Q: The target is UPF0125 protein H0V78_13370 from Burkholderiales bacterium, and the binder is an 84-residue minibinder.
Target sequence: MRRPNEALITVEIVYATVDAQTLIAMQVEARTTAAQAIAQCGILRQHPEIAKADIGIFGRPVRSDTVLRDHDRIEIYRPLINDPKHQRQSRARSSLKR
Starting binder sequence: MSMEEKLKEVRKILFEKIQKGEAGKPVQAAFFIVDYFLRKIRKGEKITKREVRRGIRHLKRKMKYRDEEVDLAIEVLEELAEEQ

Predicted starting complex, target first:
């Protein structure tokens, strides 16, 4: 017997470390957190390096304990390999067009 | 160039920095937002001016410094918003 009144929401998880972006669509219980959805989808087994990764929703950083809303798309950020200070202080001298 | 082609080109530029490990959070956020709208265009799904402007606002909030690739993404997204 399932518990009454548990609503399901649809969420997505996207991760850009593969040649084609990994996008996982899933249903989770209402009040599921971002961390819970990531754990439920199995991506940590395939990509253990993201266990400490920062996450966002629609370009905004969020905490792992953020409660998801229907149609949220969780973005898993790659760790930065190159020095952020080097990147942050630089301006491209050449015109980079489109 | 069509809007789809512009978004695809910008996504490619952003993804290349991500693949090289040279992309900080602003570049990655821009990639995710550009990819989101590119997927909607390809599926024929509705895009509103409001949601595009929200994406642009989020990208601008993260910038302690200006990144040329993020600026390019913002320019294309501003055009997308104008078309809605």
């Amino acid at each position: 017997m399932r518990r009454p009144n548990e609503a399901l929401i649809t969420v997505e998880i996207v991760y850009a470390t593969v040649d084609a972006q990994t996008l996982i669509a899933m249903q989770v219980e209402a009040r599921t957190t971002a961390a819970q959805a990531i754990a439920q989808c199995g991506i940590l087994r395939q990509h253990p390096e993201i266990a400490k990764a920062d996450i966002g929703i629609f370009g905004r950083p969020v905490r792992s304990d953020t409660v998801l809303r229907d149609h949220d798309r969780i973005e898993i950020y790659r760790p930065l390999i190159n020095d952020p200070k080097h990147q942050r202080q630089s301006r491209a001298r050449s015109s980079l067009k489109r | 160039m069509s809007m789809e082609e512009k978004l695809k080109e910008v996504r490619k530029i952003l993804f290349e920095k991500i693949q090289k490990g040279e992309a900080g959070k602003p570049v990655q956020a821009a990639f995710f937002i550009v990819d989101y709208f590119l997927r909607k265009i390809r599926k024929g799904e509705k895009i509103t001016k409001r949601e595009v402007r929200r994406g642009i606002r989020h990208l601008k909030r993260k910038m302690k410094y200006r990144d040329e690739e993020v600026d390019l993404a913002i320019e294309v997204l501003e055009e997308l918003a104008e078309e809605q």
The structures and effects discussed here are all computed by a structural model, so they are plausible but have not been checked by experiment.
I wonder if you could help me understand the effect of R11F on how well the binder recognises the target. Arg11 is in the binder's helix 1 and only grazes the target's Gln21.

A: Recognition is predicted to look essentially the same, so the starting design stays the parent, meaning the best design so far. Phe11 also only grazes Gln21, while the binder's Phe15 loses its contacts with Ala16 and Asp19. A residue this marginal probably has little to offer either way.

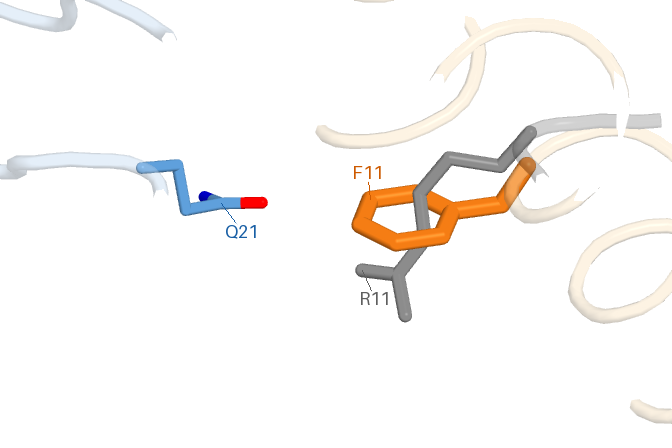
Close-up of R11F near the target's Gln21, with the old side chain gray, the new one orange and the target's residues blue. These views use one predicted model apiece and draw its polar contacts as dashes; some don't hold up in repeat predictions, and the text doesn't count them.

Q: Should I expect Y65S to leave binding to the target intact, or change it? Tyr65 lies in a binder loop and has no lasting contact with the target.

A: Leave it intact, according to the predictions, and the parent is kept. Ser65 makes no lasting contact either. Elsewhere, the binder's Glu9 and Leu72 pick up the target's Ser95 and Ala92, and Phe15 lets go of Asp19, with no clear net effect.

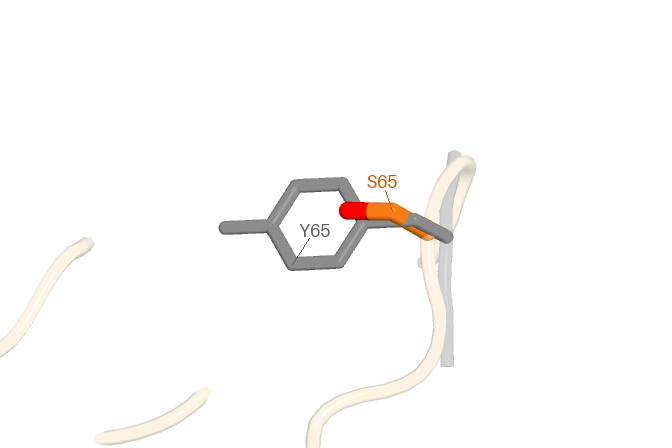
Close-up of Y65S, with the old binder laid onto the new pose and no target residue near enough to be drawn.

Q: If it isn't too much trouble, could you let me know whether M1P together with Y65K is likely to hurt the interaction with the target? Met1 is at the binder's start, Tyr65 is in the same loop as before, and neither touches the target steadily.

A: No, the interaction probably stays the same, and the parent does not change. Pro1 and Lys65 remain free of the target. The binder's His58 gains a contact with Gly59, but that does not shift the predicted ranking.

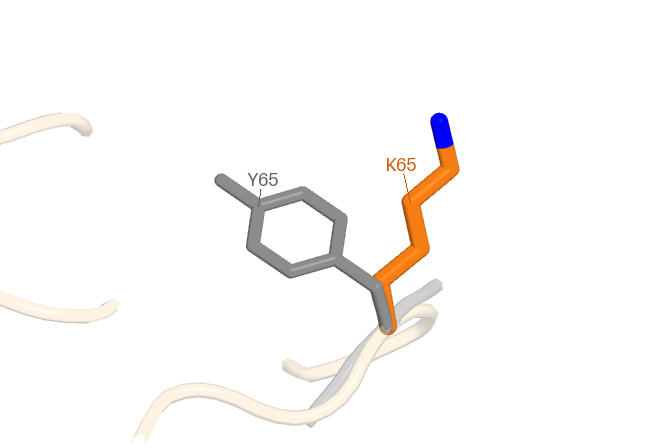
Close-up of Y65K, with the old binder laid onto the new pose and no target residue near enough to be drawn.

Q: I wonder if you could help me understand the effect of G21L on recognition. Gly21 is in the loop after helix 1, where its backbone hydrogen-bonds to the backbone of the target's Ile81.

A: Recognition is expected to be about the same, so this candidate is not carried forward. The hydrogen bond disappears, and Leu21 rests against Val18 and Arg78 instead. The new apolar contact may roughly repay the lost hydrogen bond.

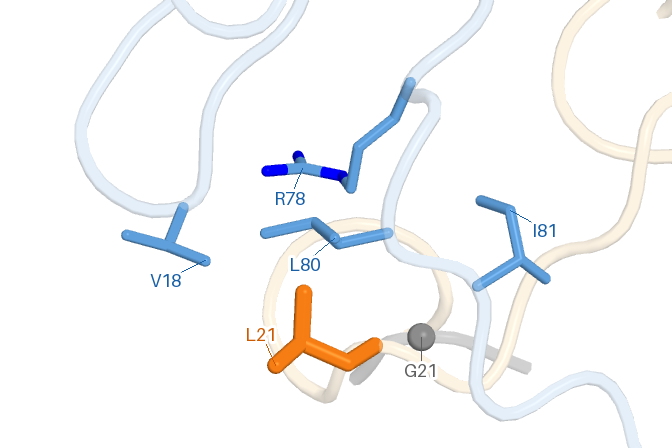
Close-up of G21L beside the target's Val18, Arg78, Leu80 and Ile81.

Q: Should I expect R39Y with E68D to leave binding intact, or change it? Arg39, in helix 2, touches the target's Leu23 and sits near Arg73, a like charge. Glu68, in helix 4, has no steady contact.

A: Change it, for the worse, in the predictions, so the parent stands. Tyr39 keeps Leu23 and no longer places a positive charge near Arg73, while Asp68 comes only loosely near Arg88 and Gln89. The contacts do not explain the decline, and the two substitutions cannot be told apart here.

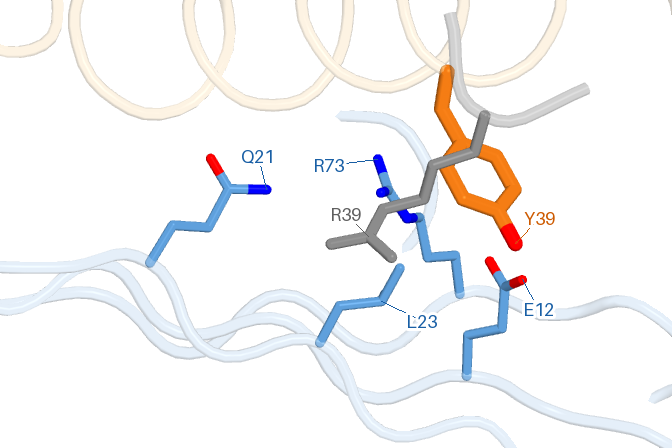
Close-up of R39Y near the target's Glu12, Gln21, Leu23 and Arg73.

Q: Could you let me know whether F32H is likely to hurt the interaction? Phe32 is in helix 2 and lies against the target's Val14, Glu75, Ile76 and Tyr77.

A: No, the interaction is predicted to stay about the same, and the parent keeps Phe32. His32 touches Val14, Tyr15, Ala16 and Glu75. Its side chain hydrogen-bonds to Gln21, and its backbone to Arg73. Histidine is smaller and more polar but still aromatic, which may be why it can stand in.

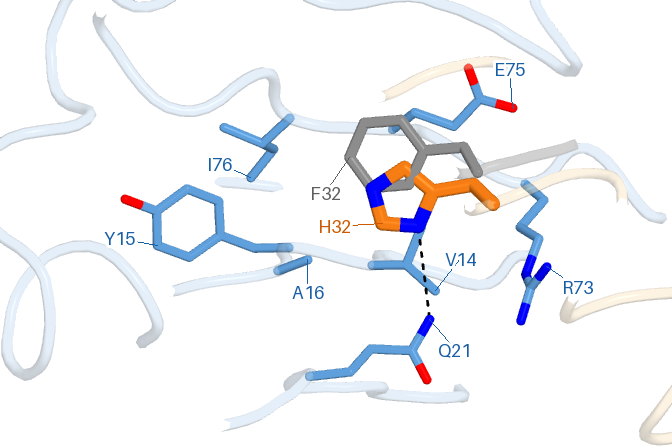
Close-up of F32H among the target's Val14, Tyr15, Ala16, Gln21, Arg73, Glu75 and Ile76.

Q: I wonder if you could help me understand the effect of K17T plus Q28W on recognition. Lys17, in helix 1, has no steady contact. Gln28, in helix 2, touches the target's Tyr77 and Arg78, and its side chain hydrogen-bonds to the backbone of Arg78.

A: Recognition is predicted to suffer badly, and the parent is unchanged. Thr17 reaches Arg88, and Trp28 touches Ala16, Tyr77 and Arg78 but lacks the hydrogen bond. That loss is a plausible cause, though the pair does not separate the two substitutions.

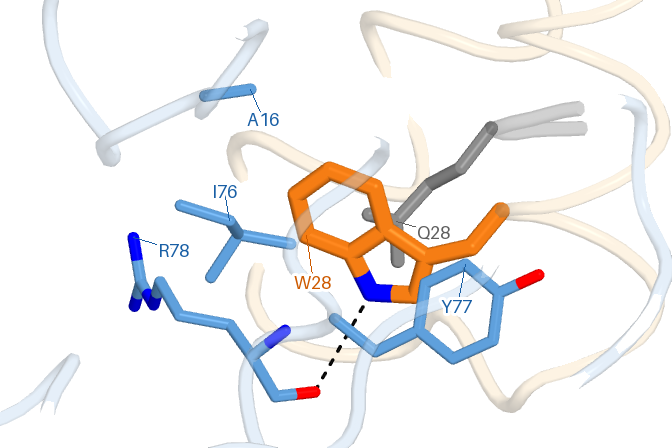
Close-up of Q28W near the target's Ala16, Ile76, Tyr77 and Arg78.

Q: Should I expect E22Y with F37Y to leave binding intact, or change it? Glu22, in the loop before helix 2, brushes the target's Leu80 and Asn82. Phe37, in helix 2, sits against Phe58.

A: Change it, for the worse, by the model's estimate, so neither is kept. Both tyrosines hold on to the old contacts, but the binder's Arg54 loses Phe58 and Phe15 loses Asp19. An added hydroxyl beside the apolar Phe58 may be unwelcome, although either substitution could be responsible.

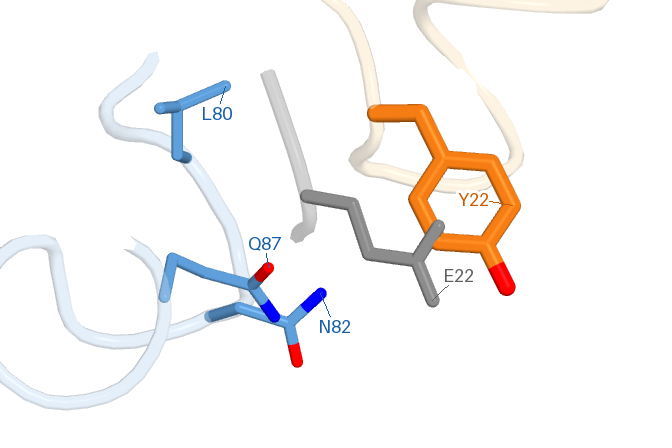
Close-up of E22Y near the target's Leu80, Asn82 and Gln87.

Q: Is I41V together with L72E likely to hurt the interaction? Ile41 is in helix 2 and Leu72 in helix 4, and neither has a steady contact with the target.

A: No, it probably stays the same, and the parent carries on as it was. Val41 and Glu72 do not engage the target either. The modelled binder does shift its placement, and the contacts do not say why.

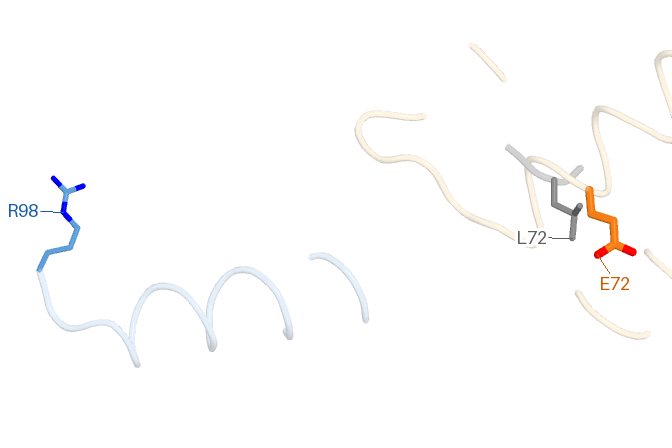
Close-up of L72E near the target's Arg98.

Q: I wonder if you could help me understand the effect of E68Y, on its own, on recognition. Glu68 of helix 4 makes no steady contact in the parent.

A: Recognition is predicted to be essentially unchanged, and the parent stays. Tyr68 finds no lasting partner, and the binder's Phe15 loses Asp19. A larger aromatic side chain seems to bring nothing where there is no firm contact to build on.

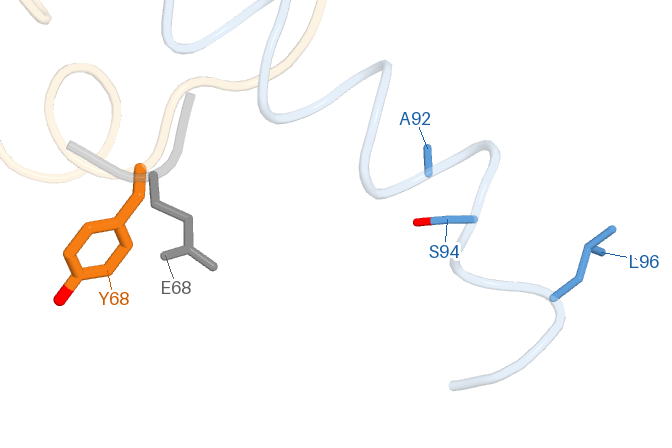
Close-up of E68Y near the target's Ala92, Ser94 and Leu96.

Q: Should I expect Q28K to leave binding intact, or change it? In the parent, Gln28 still touches the target's Tyr77 and Arg78 and hydrogen-bonds to Arg78's backbone.

A: Change it, much for the worse, in the predictions, so Gln28 remains. The model no longer settles on a clear placement for the binder, so there are no new contacts to read. Lysine brings a positive charge close to Arg78, which probably counts against it.

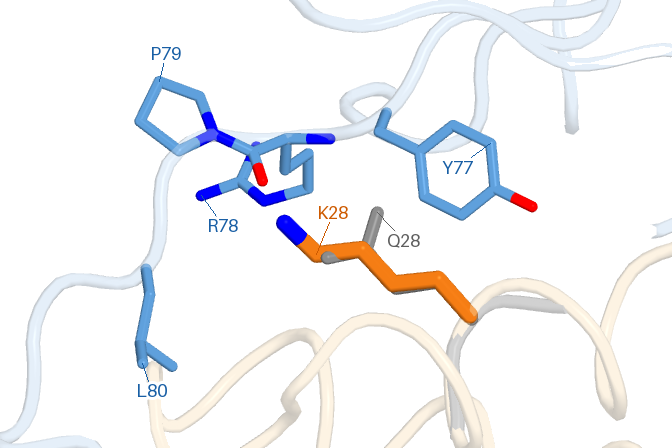
Close-up of Q28K, laid onto the earlier design's pose, near the target's Tyr77, Arg78, Pro79 and Leu80.

Q: Is F32L likely to hurt the interaction? Phe32 of helix 2 lies against the target's Val14, Glu75, Ile76 and Tyr77.

A: Yes, it is expected to hurt it, and the parent keeps Phe32. Leu32 touches Val14, Gln21 and Glu75 but loses Ile76 and Tyr77. The binder shifts, and the salt bridge between its Asp35 and the target's Arg73 is gone. Leucine is apolar but has no aromatic ring, which may be what this spot misses.

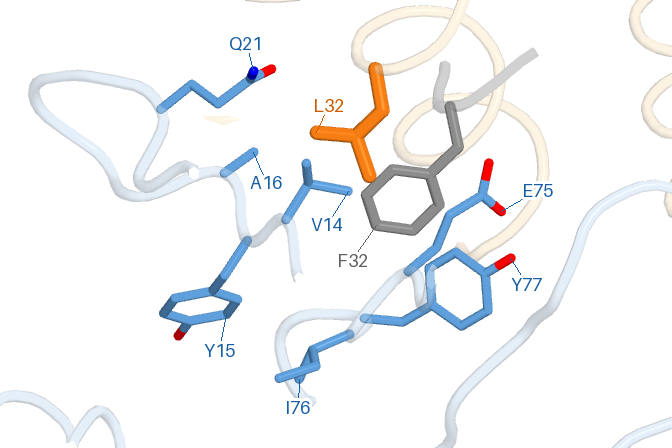
Close-up of F32L among the target's Val14, Tyr15, Ala16, Gln21, Glu75, Ile76 and Tyr77.

Q: I wonder if you could help me understand the effect of F31Y with H58E on recognition. Phe31, in helix 2, touches the target's Ala16 and Gln21. His58, in helix 3, touches Arg60, and its side chain hydrogen-bonds to the backbone of Phe58.

A: Recognition is predicted to improve, and both substitutions enter the new parent. Tyr31 keeps its contacts and adds a hydrogen bond to Gln21. Glu58 gives up its hydrogen bond but touches Gly59 and Arg60, where its negative charge should suit the arginine. Which substitution matters more is unresolved.

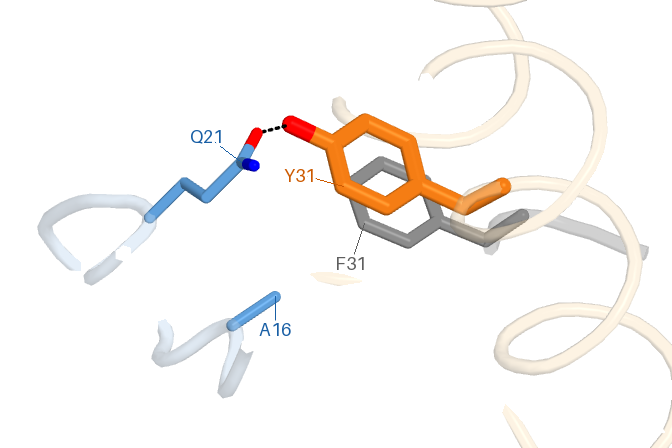
Close-up of F31Y near the target's Ala16 and Gln21.

Q: Should I expect E22G to leave binding intact, or change it? In the new parent, the loop residue Glu22 only skims the target's Asn82 and Pro84.

A: Leave it intact, as far as the model can tell, so Glu22 stays. Gly22 has no steady contact with the target. Little was held here, so little is probably lost.

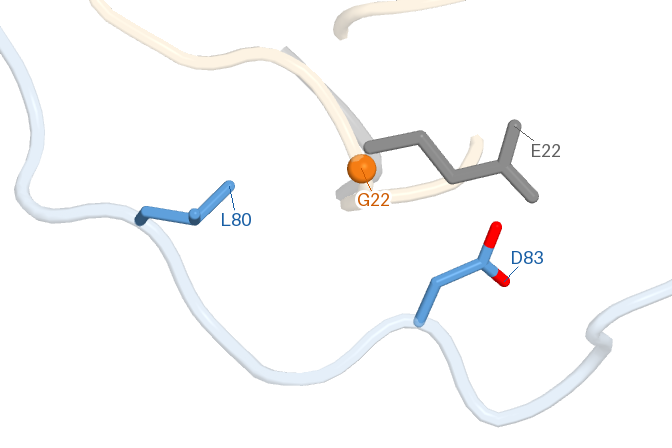
Close-up of E22G, with the old binder laid onto the new pose, near the target's Leu80 and Asp83.

Q: Is A29E together with F32Q likely to hurt the interaction? Both residues are in helix 2. Ala29 touches the target's Tyr77. Phe32 touches Val14, Tyr15, Glu75 and Tyr77, and its backbone hydrogen-bonds to Arg73.

A: Yes, the predicted harm is large, and the parent keeps both residues. No clear placement emerges for this candidate, so its contacts cannot be read. Gln32 lacks an aromatic ring and Glu29 adds bulk and charge; either or both could be at fault.

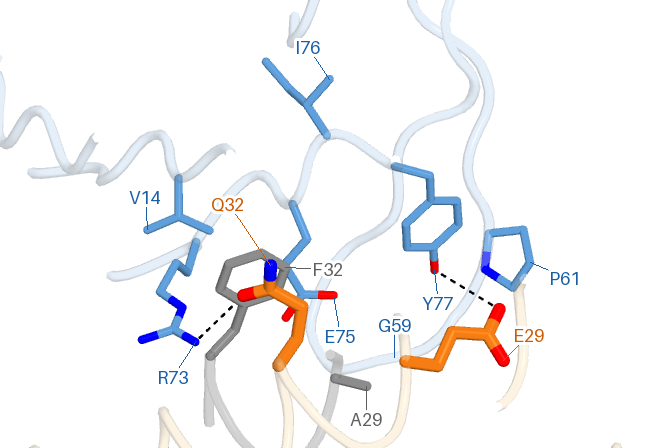
Close-up of F32Q and A29E near the target's Val14, Gly59, Pro61, Arg73, Glu75, Ile76 and Tyr77.

Q: I wonder if you could help me understand the effect of F15Y on recognition. Phe15, in helix 1, touches the target's Ala20 in the current parent.

A: Recognition is predicted to improve, and Tyr15 joins the parent. Its side chain hydrogen-bonds to the backbone of Thr17 and Ala20, and it also touches Gln21. The added hydroxyl, which phenylalanine lacks, is the likely reason.

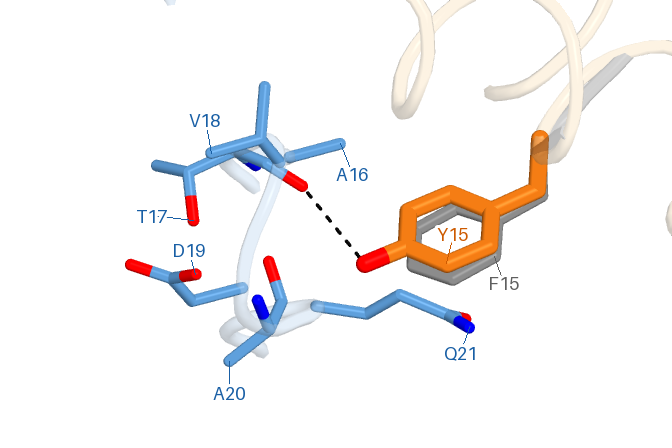
Close-up of F15Y, with the old binder laid onto the new pose, near the target's Ala16, Thr17, Val18, Asp19, Ala20 and Gln21.

Q: Should I expect K25N to leave binding intact, or change it? Lys25, at the start of helix 2, touches the target's Asp54 and Tyr77 and forms a salt bridge with Asp54.

A: Change it, for the better, in the predictions, so Asn25 is carried forward. It replaces the salt bridge with a hydrogen bond to Asp54 and still touches Tyr77. Phe32 also gains Ala16. The contacts alone do not show why this exchange should be favourable.

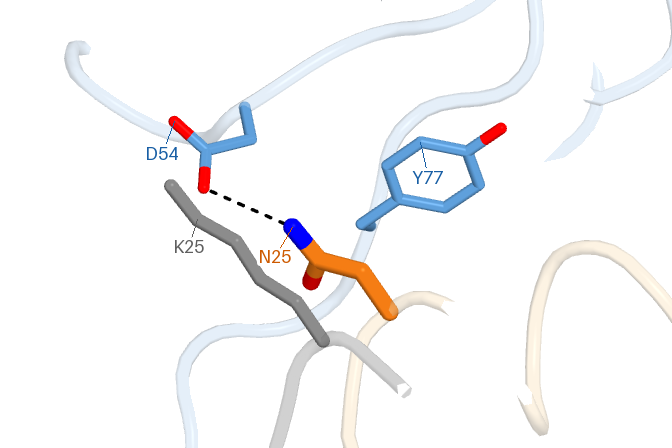
Close-up of K25N near the target's Asp54 and Tyr77.

Q: Is K8E with K62M likely to hurt the interaction? Lys8, in helix 1, has no steady contact. Lys62, in helix 3, touches the target's Pro61.

A: No, it should actually help, by the model's estimate, and both enter the parent. Glu8 still has no steady contact. Met62 touches Gly59, Pro61 and Tyr77, and its apolar side chain plausibly suits that surface better than a charged one. The pair was not separated, so Glu8 may also contribute.

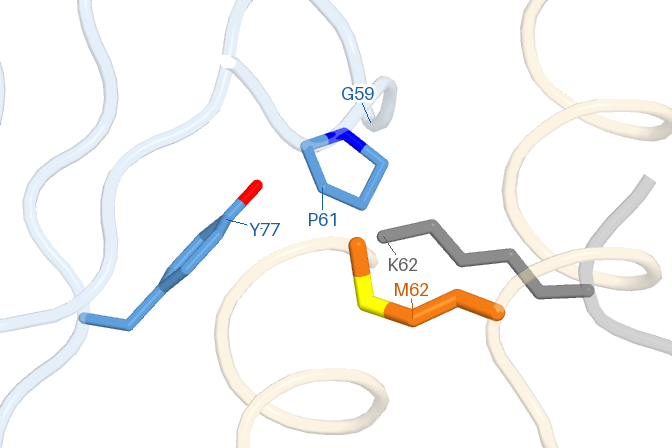
Close-up of K62M near the target's Gly59, Pro61 and Tyr77.

Q: Which design is best overall, and how does it compare with the start?

A: It is this last parent, carrying K8E, F15Y, K25N, F31Y, H58E and K62M, and it is predicted to be far better than the starting design.
Final binder sequence: MSMEEKLEEVRKILYEKIQKGEAGNPVQAAYFIVDYFLRKIRKGEKITKREVRRGIRELKRMMKYRDEEVDLAIEVLEELAEEQ

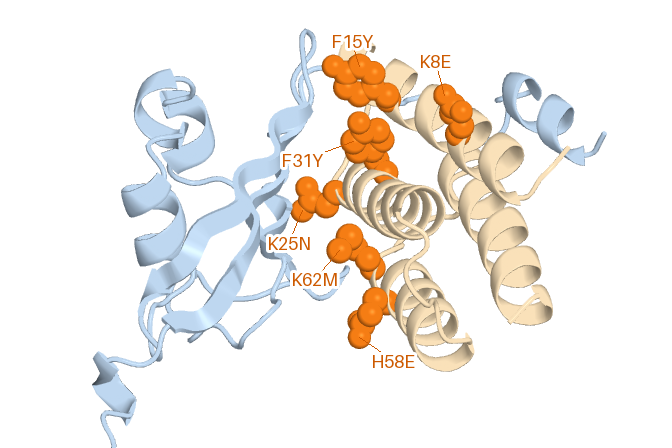
The whole final complex, with the target pale blue, the binder pale orange and the side chains that differ from the start as orange spheres.

Q: So what does this target want from a binder?

A: The predictions favor a helix 2 that carries most of the interface. Position 28 wants glutamine, neutral and able to hydrogen-bond to Arg78's backbone; lysine there is strongly disfavored, and tryptophan fares badly in a pair. Position 32 wants an aromatic side chain: phenylalanine or histidine serves, leucine is worse, and glutamine fails alongside A29E. Asparagine suits position 25, facing Asp54 and Tyr77.

Tyrosine is favored at position 15, where it adds hydrogen bonds to the target's backbone, and probably at 31, where it meets Gln21, though that gain came together with Glu58 beside Arg60. An apolar methionine at 62 looks suited to Pro61 and Tyr77, with the same caution over K8E. Asp35, never varied, pairs with Arg73 and seems worth keeping, as do Ile33, Tyr36 and Phe37 around Phe58.

What to avoid is charge or lost aromaticity in the middle of helix 2, and changes at 37 or 39 without testing them singly, since both took part in pairs that did worse. Positions 11, 65 and 68 touch little, and the single substitutions tried there change little, so effort is better spent on the residues that face the target.